The target is an acyl-CoA thioesterase from Roseitalea porphyridii.

Target sequence: MPDAAPSPRSADFPHHVVERLRFGDTDQQGHINNAVFATLFESGRVAFLYDVDKGLPPAGSQFVIAQLTIRFLGEMRFPGEVIVASGVSRIGNSSVTLSQALFVGDACTATADSVIVLTDLESRRSTPLTASVRAHFEVLAIEA

Starting minibinder sequence: GKRRVMVQASMNEDGGERTITVYFFFNEDDFPDFLDNAAVESDNDTFYVVVDADDGDDFLSIALALLELALALFFR

Modelled complex:
Amino acid sequence: MPDAAPSPRSADFPHHVVERLRFGDTDQQGHINNAVFATLFESGRVAFLYDVDKGLPPAGSQFVIAQLTIRFLGEMRFPGEVIVASGVSRIGNSSVTLSQALFVGDACTATADSVIVLTDLESRRSTPLTASVRAHFEVLAIEA
Amino acid sequence: GKRRVMVQASMNEDGGERTITVYFFFNEDDFPDFLDNAAVESDNDTFYVVVDADDGDDFLSIALALLELALALFFR
């Protein structure tokens, strides 16, 4: 096993969202507040989990986040744009694991892994991914 | 039903990498026992915050507030 993985590149991910950094998001030291990193990652997830044209989420269900892990690799500063890169790293029976990264130019400033569970709105329990949802996530897989 | 958010913050031994993990528990059967209603616990570069939430709460907003608190306490 390699002892150190190469830094992610934006091109490694199938899905991208561009977000603008805001002055109001800065802390006392002039850096983008660390909590905003989570918000940026969320915007990337919402962009392909909630797609009306593709029927996502399936009727009667919703996607809920069960775990979010963020690795803070570099600071971000206003002004500028950040690319939120996203892809699917694992497809489970009722869940999907997403791998995401933030880029300012070519610099990866953070990575995230999240576990998203398809949940039935009535029972509030996990429900298996439908064939169409599974196919959607397969198209968005991060390939080795 | 009852919900719980747990934030785990850690830093590697060199202090170069900061990792925050947020767990969302939607069922009481999944609640961890070791941090029952604990606000903050710190041990060996690891910090835990646990908060219970009601069905009507904005679960994500609670998680983001806890993330900010954890970062303010251990990574600023």

Every structure and outcome here is a computer prediction, and none has been measured.

Step 1. Is the binder mutation L60E good or bad for predicted binding?

Result: Good. The starting design has no reliable bound pose, whereas the variant settles onto the target, with E60 on the binder's helix just grazing target F63 and V64. So light a contact does not explain the gain. L60E becomes the baseline.

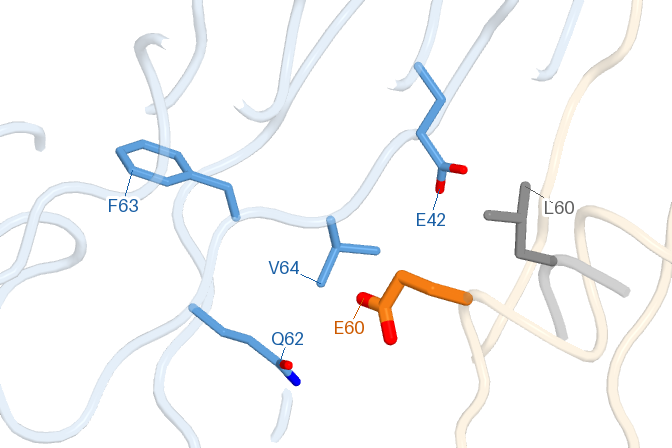
L60E near target E42, Q62, F63 and V64, with the old side chain gray, the new one orange and target residues blue. Each close-up shows one of several predicted models, with close polar atoms joined by dashes; some don't hold up in repeat predictions, and the text doesn't count them.

Step 2. Is the variant with F24M, F59A and L64R predicted to be a stronger binder?

Result: No, a weaker one. In the baseline, F24 on the binder's second strand lies against target I65 and A66 and forms a backbone hydrogen bond with A66. On the helix, F59 meets target R124 and L64 meets target A38. The variant has no dependable pose. Lost hydrophobic packing is a plausible cause, though no single mutation can be blamed.

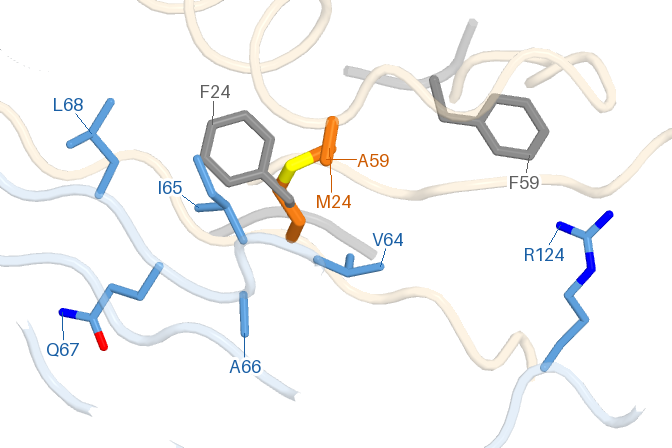
F24M and F59A with target V64 through L68 and R124.

Step 3. How does F59L alter the modelled interaction with the target?

Result: It leaves it essentially unaltered. The phenylalanine rests against target R124, while the smaller leucine only brushes it, suggesting that this contact contributes little. The baseline keeps F59.

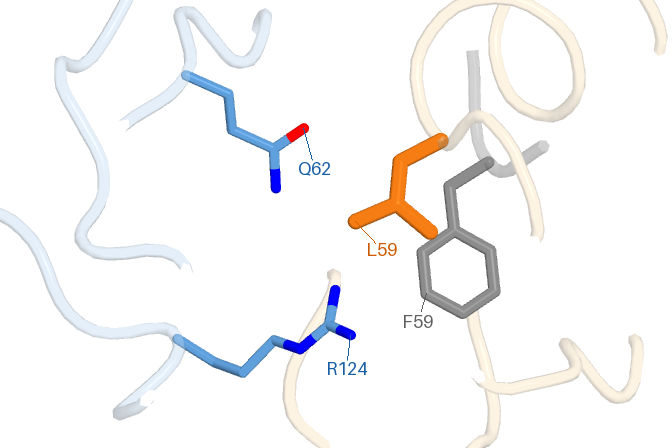
F59L beside target Q62 and R124.

Step 4. Before ordering a variant with R18Q, I20L and F24V, should you expect better or worse binding than the baseline?

Result: Worse; predicted binding drops. Binder R18, I20 and F24 share the second strand and make backbone hydrogen bonds to target F72, I70 and A66, respectively, pairing strand with strand. The variant cannot be placed reliably. These substitutions leave the backbone's bonding groups intact, so side-chain fit may be responsible.

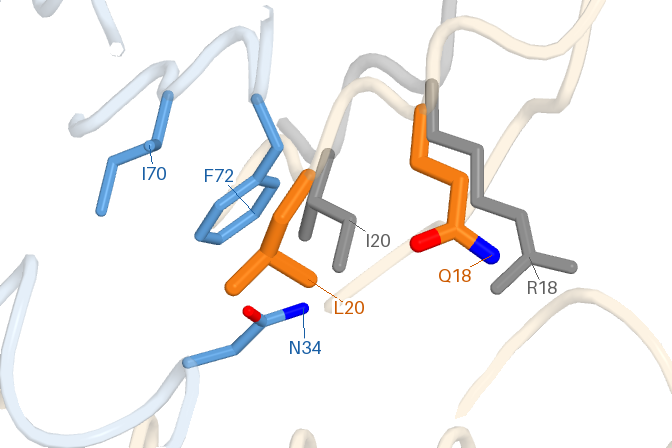
I20L and R18Q with target N34, I70 and F72.

Step 5. Is I20P good or bad for predicted binding?

Result: Very bad. Binder I20 hydrogen-bonds to the backbone of target I70 and leans on target F72, but with proline no convincing pose remains. Proline lacks an amide hydrogen and fits poorly within a strand, so it probably disrupts the pairing.

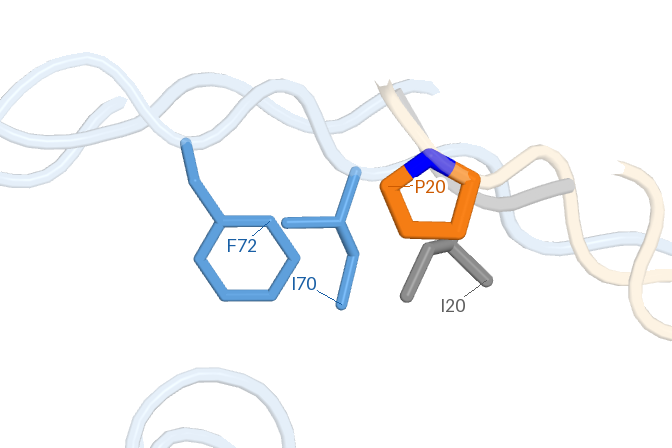
I20P, laid onto the earlier design's pose, with target I70 and F72.

Step 6. Do I20L, V22H and N27E make a stronger binder in the model?

Result: No, a much weaker one. In the baseline, I20 and V22 pair with the backbone of target I70 and L68, and loop residue N27 hydrogen-bonds to the backbone of target R124. The variant's pose is unreliable. Replacing two beta-branched residues, which favor strands, may weaken the pairing, but the mutations' effects cannot be separated.

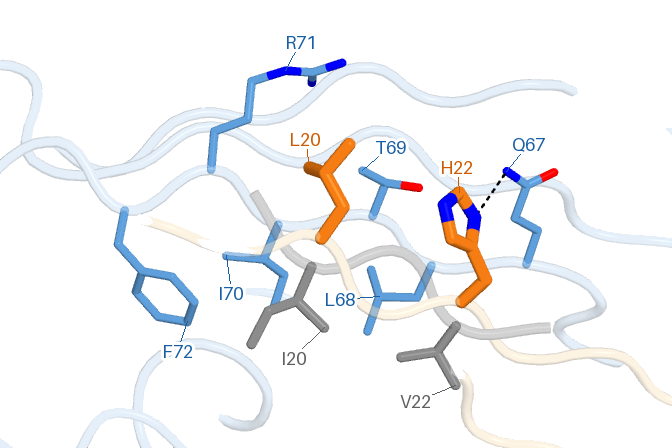
I20L and V22H alongside target Q67 through F72.

Step 7. How do I20V, Y23R and L67V alter the modelled interaction?

Result: They enhance it. V20, still beta-branched, preserves the contacts with target I70 and F72, and R23 lies against target Q67 as the tyrosine did. On the helix, V67 keeps target L68 but lets go of A38. Target R124 gains a salt bridge with binder D55 while losing binder N27 and F59. No one mutation can take the credit, and all three enter the baseline.

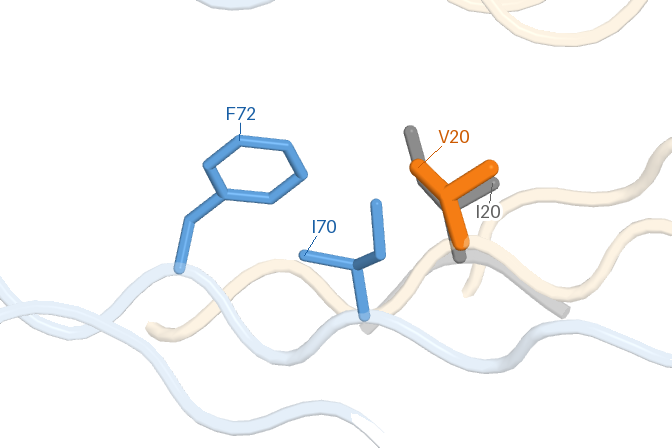
I20V with target I70 and F72.

Step 8. If you ordered the R23I variant, would you expect it to bind better or worse than the baseline?

Result: Neither; predicted binding is about the same. Isoleucine sits against target Q67 just as arginine does, so this strand position seems not to need a charge. R23 stays.

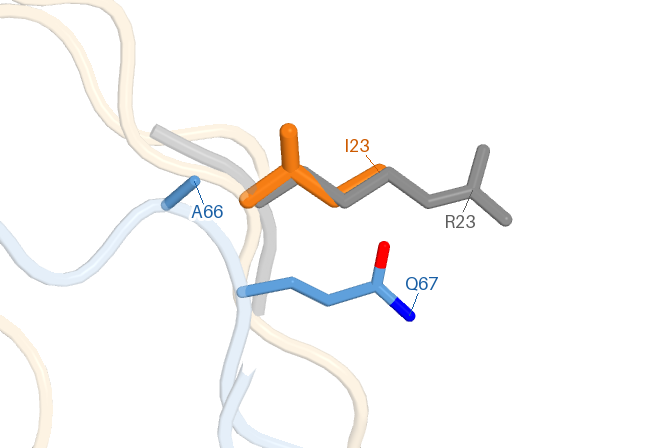
R23I next to target A66 and Q67.

Step 9. Are L64V, E68Q and R76N together good or bad for predicted binding?

Result: Good. On the binder's helix, V64 retains the leucine's contacts with target A38 and E42. Q68 still touches target A35, but trades a hydrogen bond to target T39 for one to the A35 backbone, which its amide can donate and glutamate cannot. Position 76 has no lasting target contact in either form. Binder E60 gains packing against target R45 and I65, while binder F75 leaves target N34 and F72. The gain belongs to the set, which is carried forward.

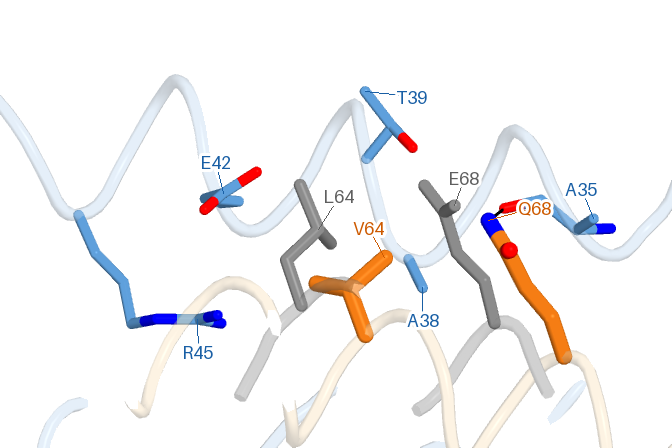
L64V and E68Q with target A35, A38, T39, E42 and R45.

Step 10. Is the L71R variant predicted to be a stronger binder?

Result: No, it is far weaker. L71, late in the binder's helix, nestles against target N34 and F72, whereas arginine keeps only N34. Binder V64 also loses target E42. A flexible, charged side chain is probably a poor substitute for leucine beside the aromatic ring.

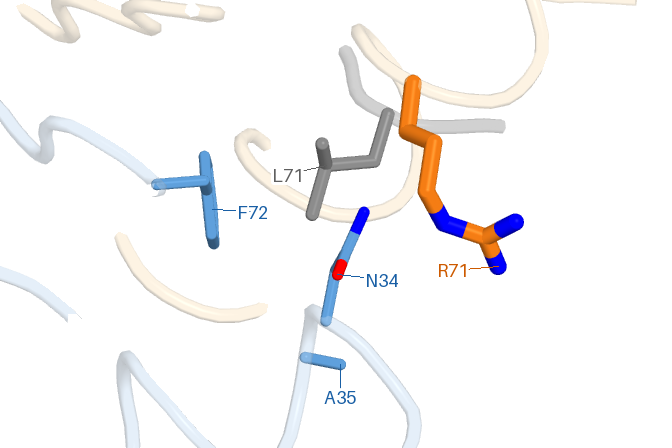
L71R with target N34, A35 and F72.

Step 11. How does V22E alter the modelled interaction?

Result: It diminishes it. The backbone hydrogen bond to target L68 survives, but neighboring binder T21 slips away from target Q67. Glutamate favors strands less than valine and may be ill-suited to these nonpolar surroundings. V22 stays.

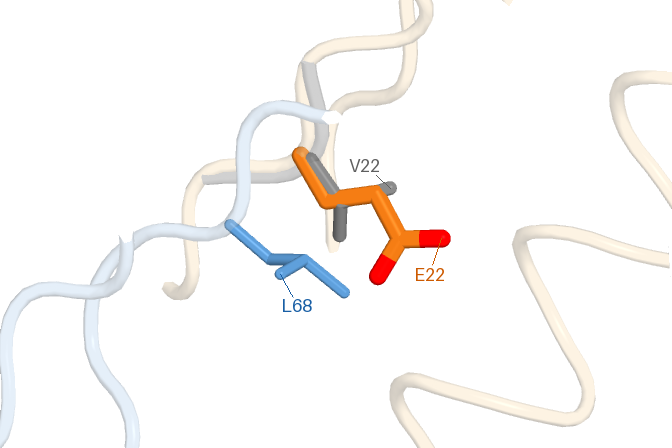
V22E beside target L68.

Step 12. Would you expect a variant ordered with K2R, D29G and D55E to bind better or worse than the baseline?

Result: Worse; predicted binding falls. R2, on the binder's first strand, gains a glancing contact with target R124. In the loops, position 29 makes no stable target contact before or after, and E55 keeps the aspartate's salt bridge to target R124. These contacts leave the decline unexplained.

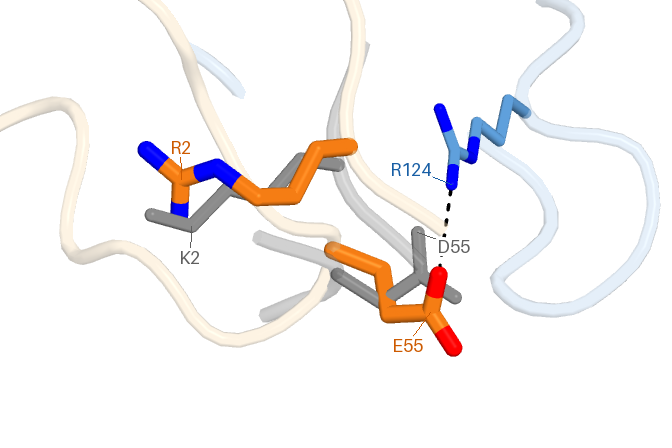
D55E and K2R near target R124.

Step 13. Is D36S good or bad for predicted binding?

Result: Neither good nor bad. This binder loop position has no persistent contact with the target as aspartate or serine. The baseline is unchanged.

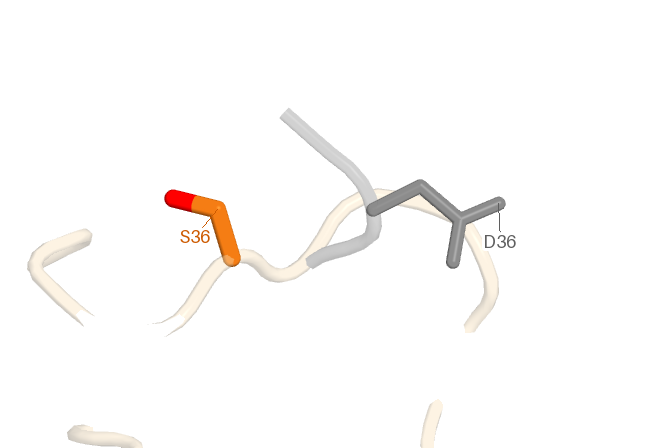
D36S, with the old binder laid onto the new pose and no target residue close enough to draw.

Step 14. Do D55E, D57A and L71R give a stronger binder in the model?

Result: No, a far weaker one. E55 touches target R124 without the former salt bridge, and loop position 57 remains out of steady contact. Binder R71 again loses target F72. Since L71R alone causes a large drop, it is the likeliest cause here.

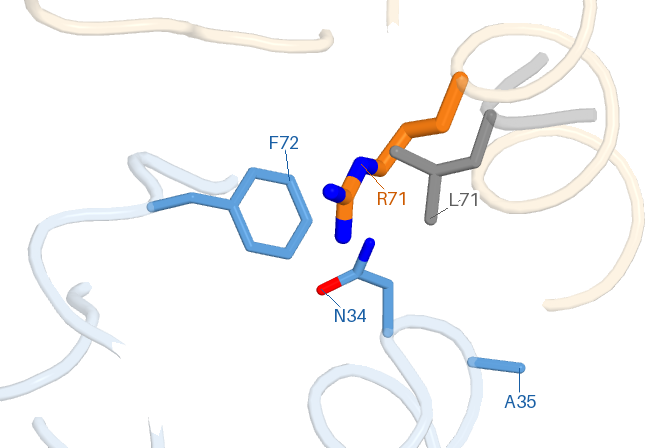
L71R near target N34, A35 and F72.

Step 15. How does E13P alter the modelled interaction?

Result: It enhances it. Neither residue at this binder loop position holds a target contact, so the effect is presumably indirect, perhaps through proline stiffening the loop. Binder F26 now meets target A66 and binder Q68 hydrogen-bonds to target T39. Binder D55 loses its salt bridge, and binder D58 no longer sits near the like charge of target E42. E13P joins the baseline.

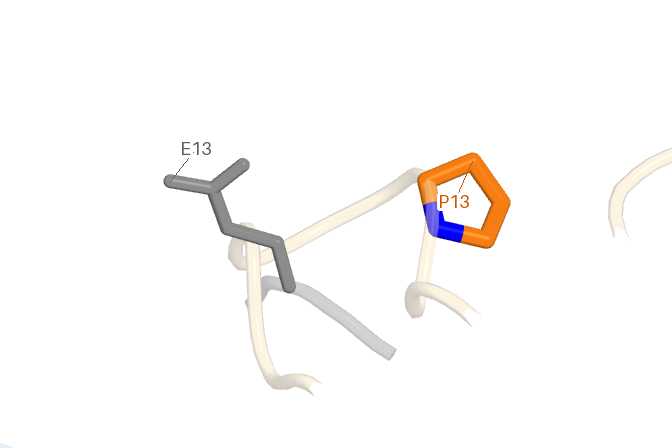
E13P, with the old binder laid onto the new pose and no target residue near enough to show.

Step 16. Before ordering a variant with F59L, E60Q and L71A, should you expect better or worse binding than the baseline?

Result: Much worse; predicted binding drops sharply. F59 now rests on target V64, which leucine only skims. Q60 removes a like-charge pairing with target E42 but reduces the salt bridge with target R45 to a hydrogen bond. A71 keeps target N34 yet falls short of F72. That loss echoes L71R, although any of these helix mutations could contribute.

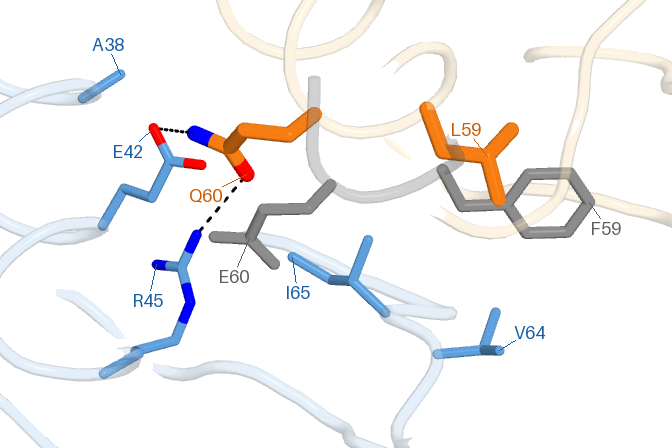
E60Q and F59L with target A38, E42, R45, V64 and I65.

Step 17. Are V22I, D45N and L71R together good or bad for predicted binding?

Result: Very bad. I22 preserves the backbone bond to target L68, and binder loop position 45 has no regular target contact either way. Binder R71 once more gives up target F72, which probably accounts for much of the loss.

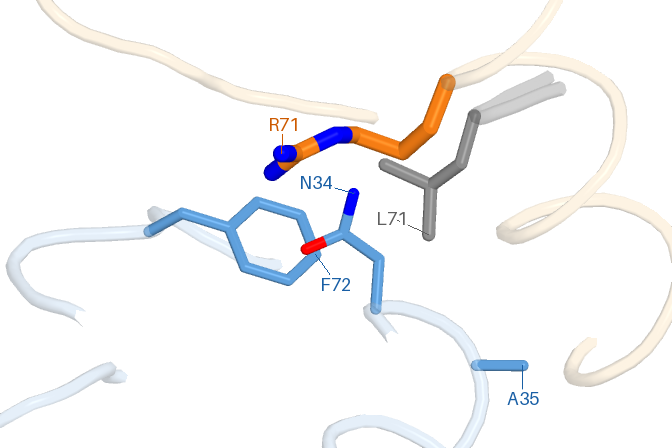
L71R alongside target N34, A35 and F72.

The best design overall is the baseline from step 15, carrying E13P, I20V, Y23R, L60E, L64V, L67V, E68Q and R76N. It has a well-defined modelled interface and is predicted to bind far better than the starting design.

Final sequence: GKRRVMVQASMNPDGGERTVTVRFFFNEDDFPDFLDNAAVESDNDTFYVVVDADDGDDFESIAVALVQLALALFFN

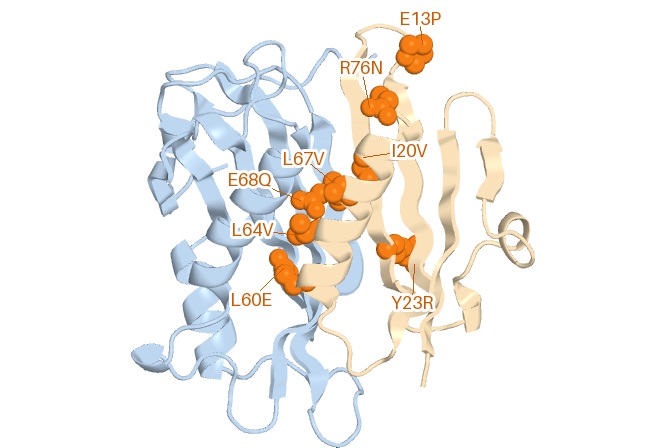
The final complex, with the target pale blue, the binder pale orange and side chains that differ from the start as orange spheres.

For this target, the predictions favor a strand and a helix working side by side. Binder R18, V20, V22 and F24 pair with the backbone of target F72, I70, L68 and A66. Valine suits positions 20 and 22, and F24 adds aromatic packing against target I65 and A66. Position 23 accepts arginine or isoleucine. Along the same strand, binder E17 forms a salt bridge with target R71, and binder T21 hydrogen-bonds to target T69, though neither is tested by mutation.

On the helix, the favored design places compact hydrophobic residues at 63, 64 and 67 against a surface made of target A38, E42, L68 and I70. Glutamate at 60 bridges to target R45, and glutamine at 68 hydrogen-bonds to target A35 and T39. Leucine at 71 appears especially important, since every replacement tried loses target F72 and comes with a large predicted drop.

The predictions argue against arginine at 71, proline at 20 and glutamate at 22. Alanine at 71 and leucine at 20 are also suspect, though they appear only in combination with other mutations. Proline is favored at loop position 13, away from the interface.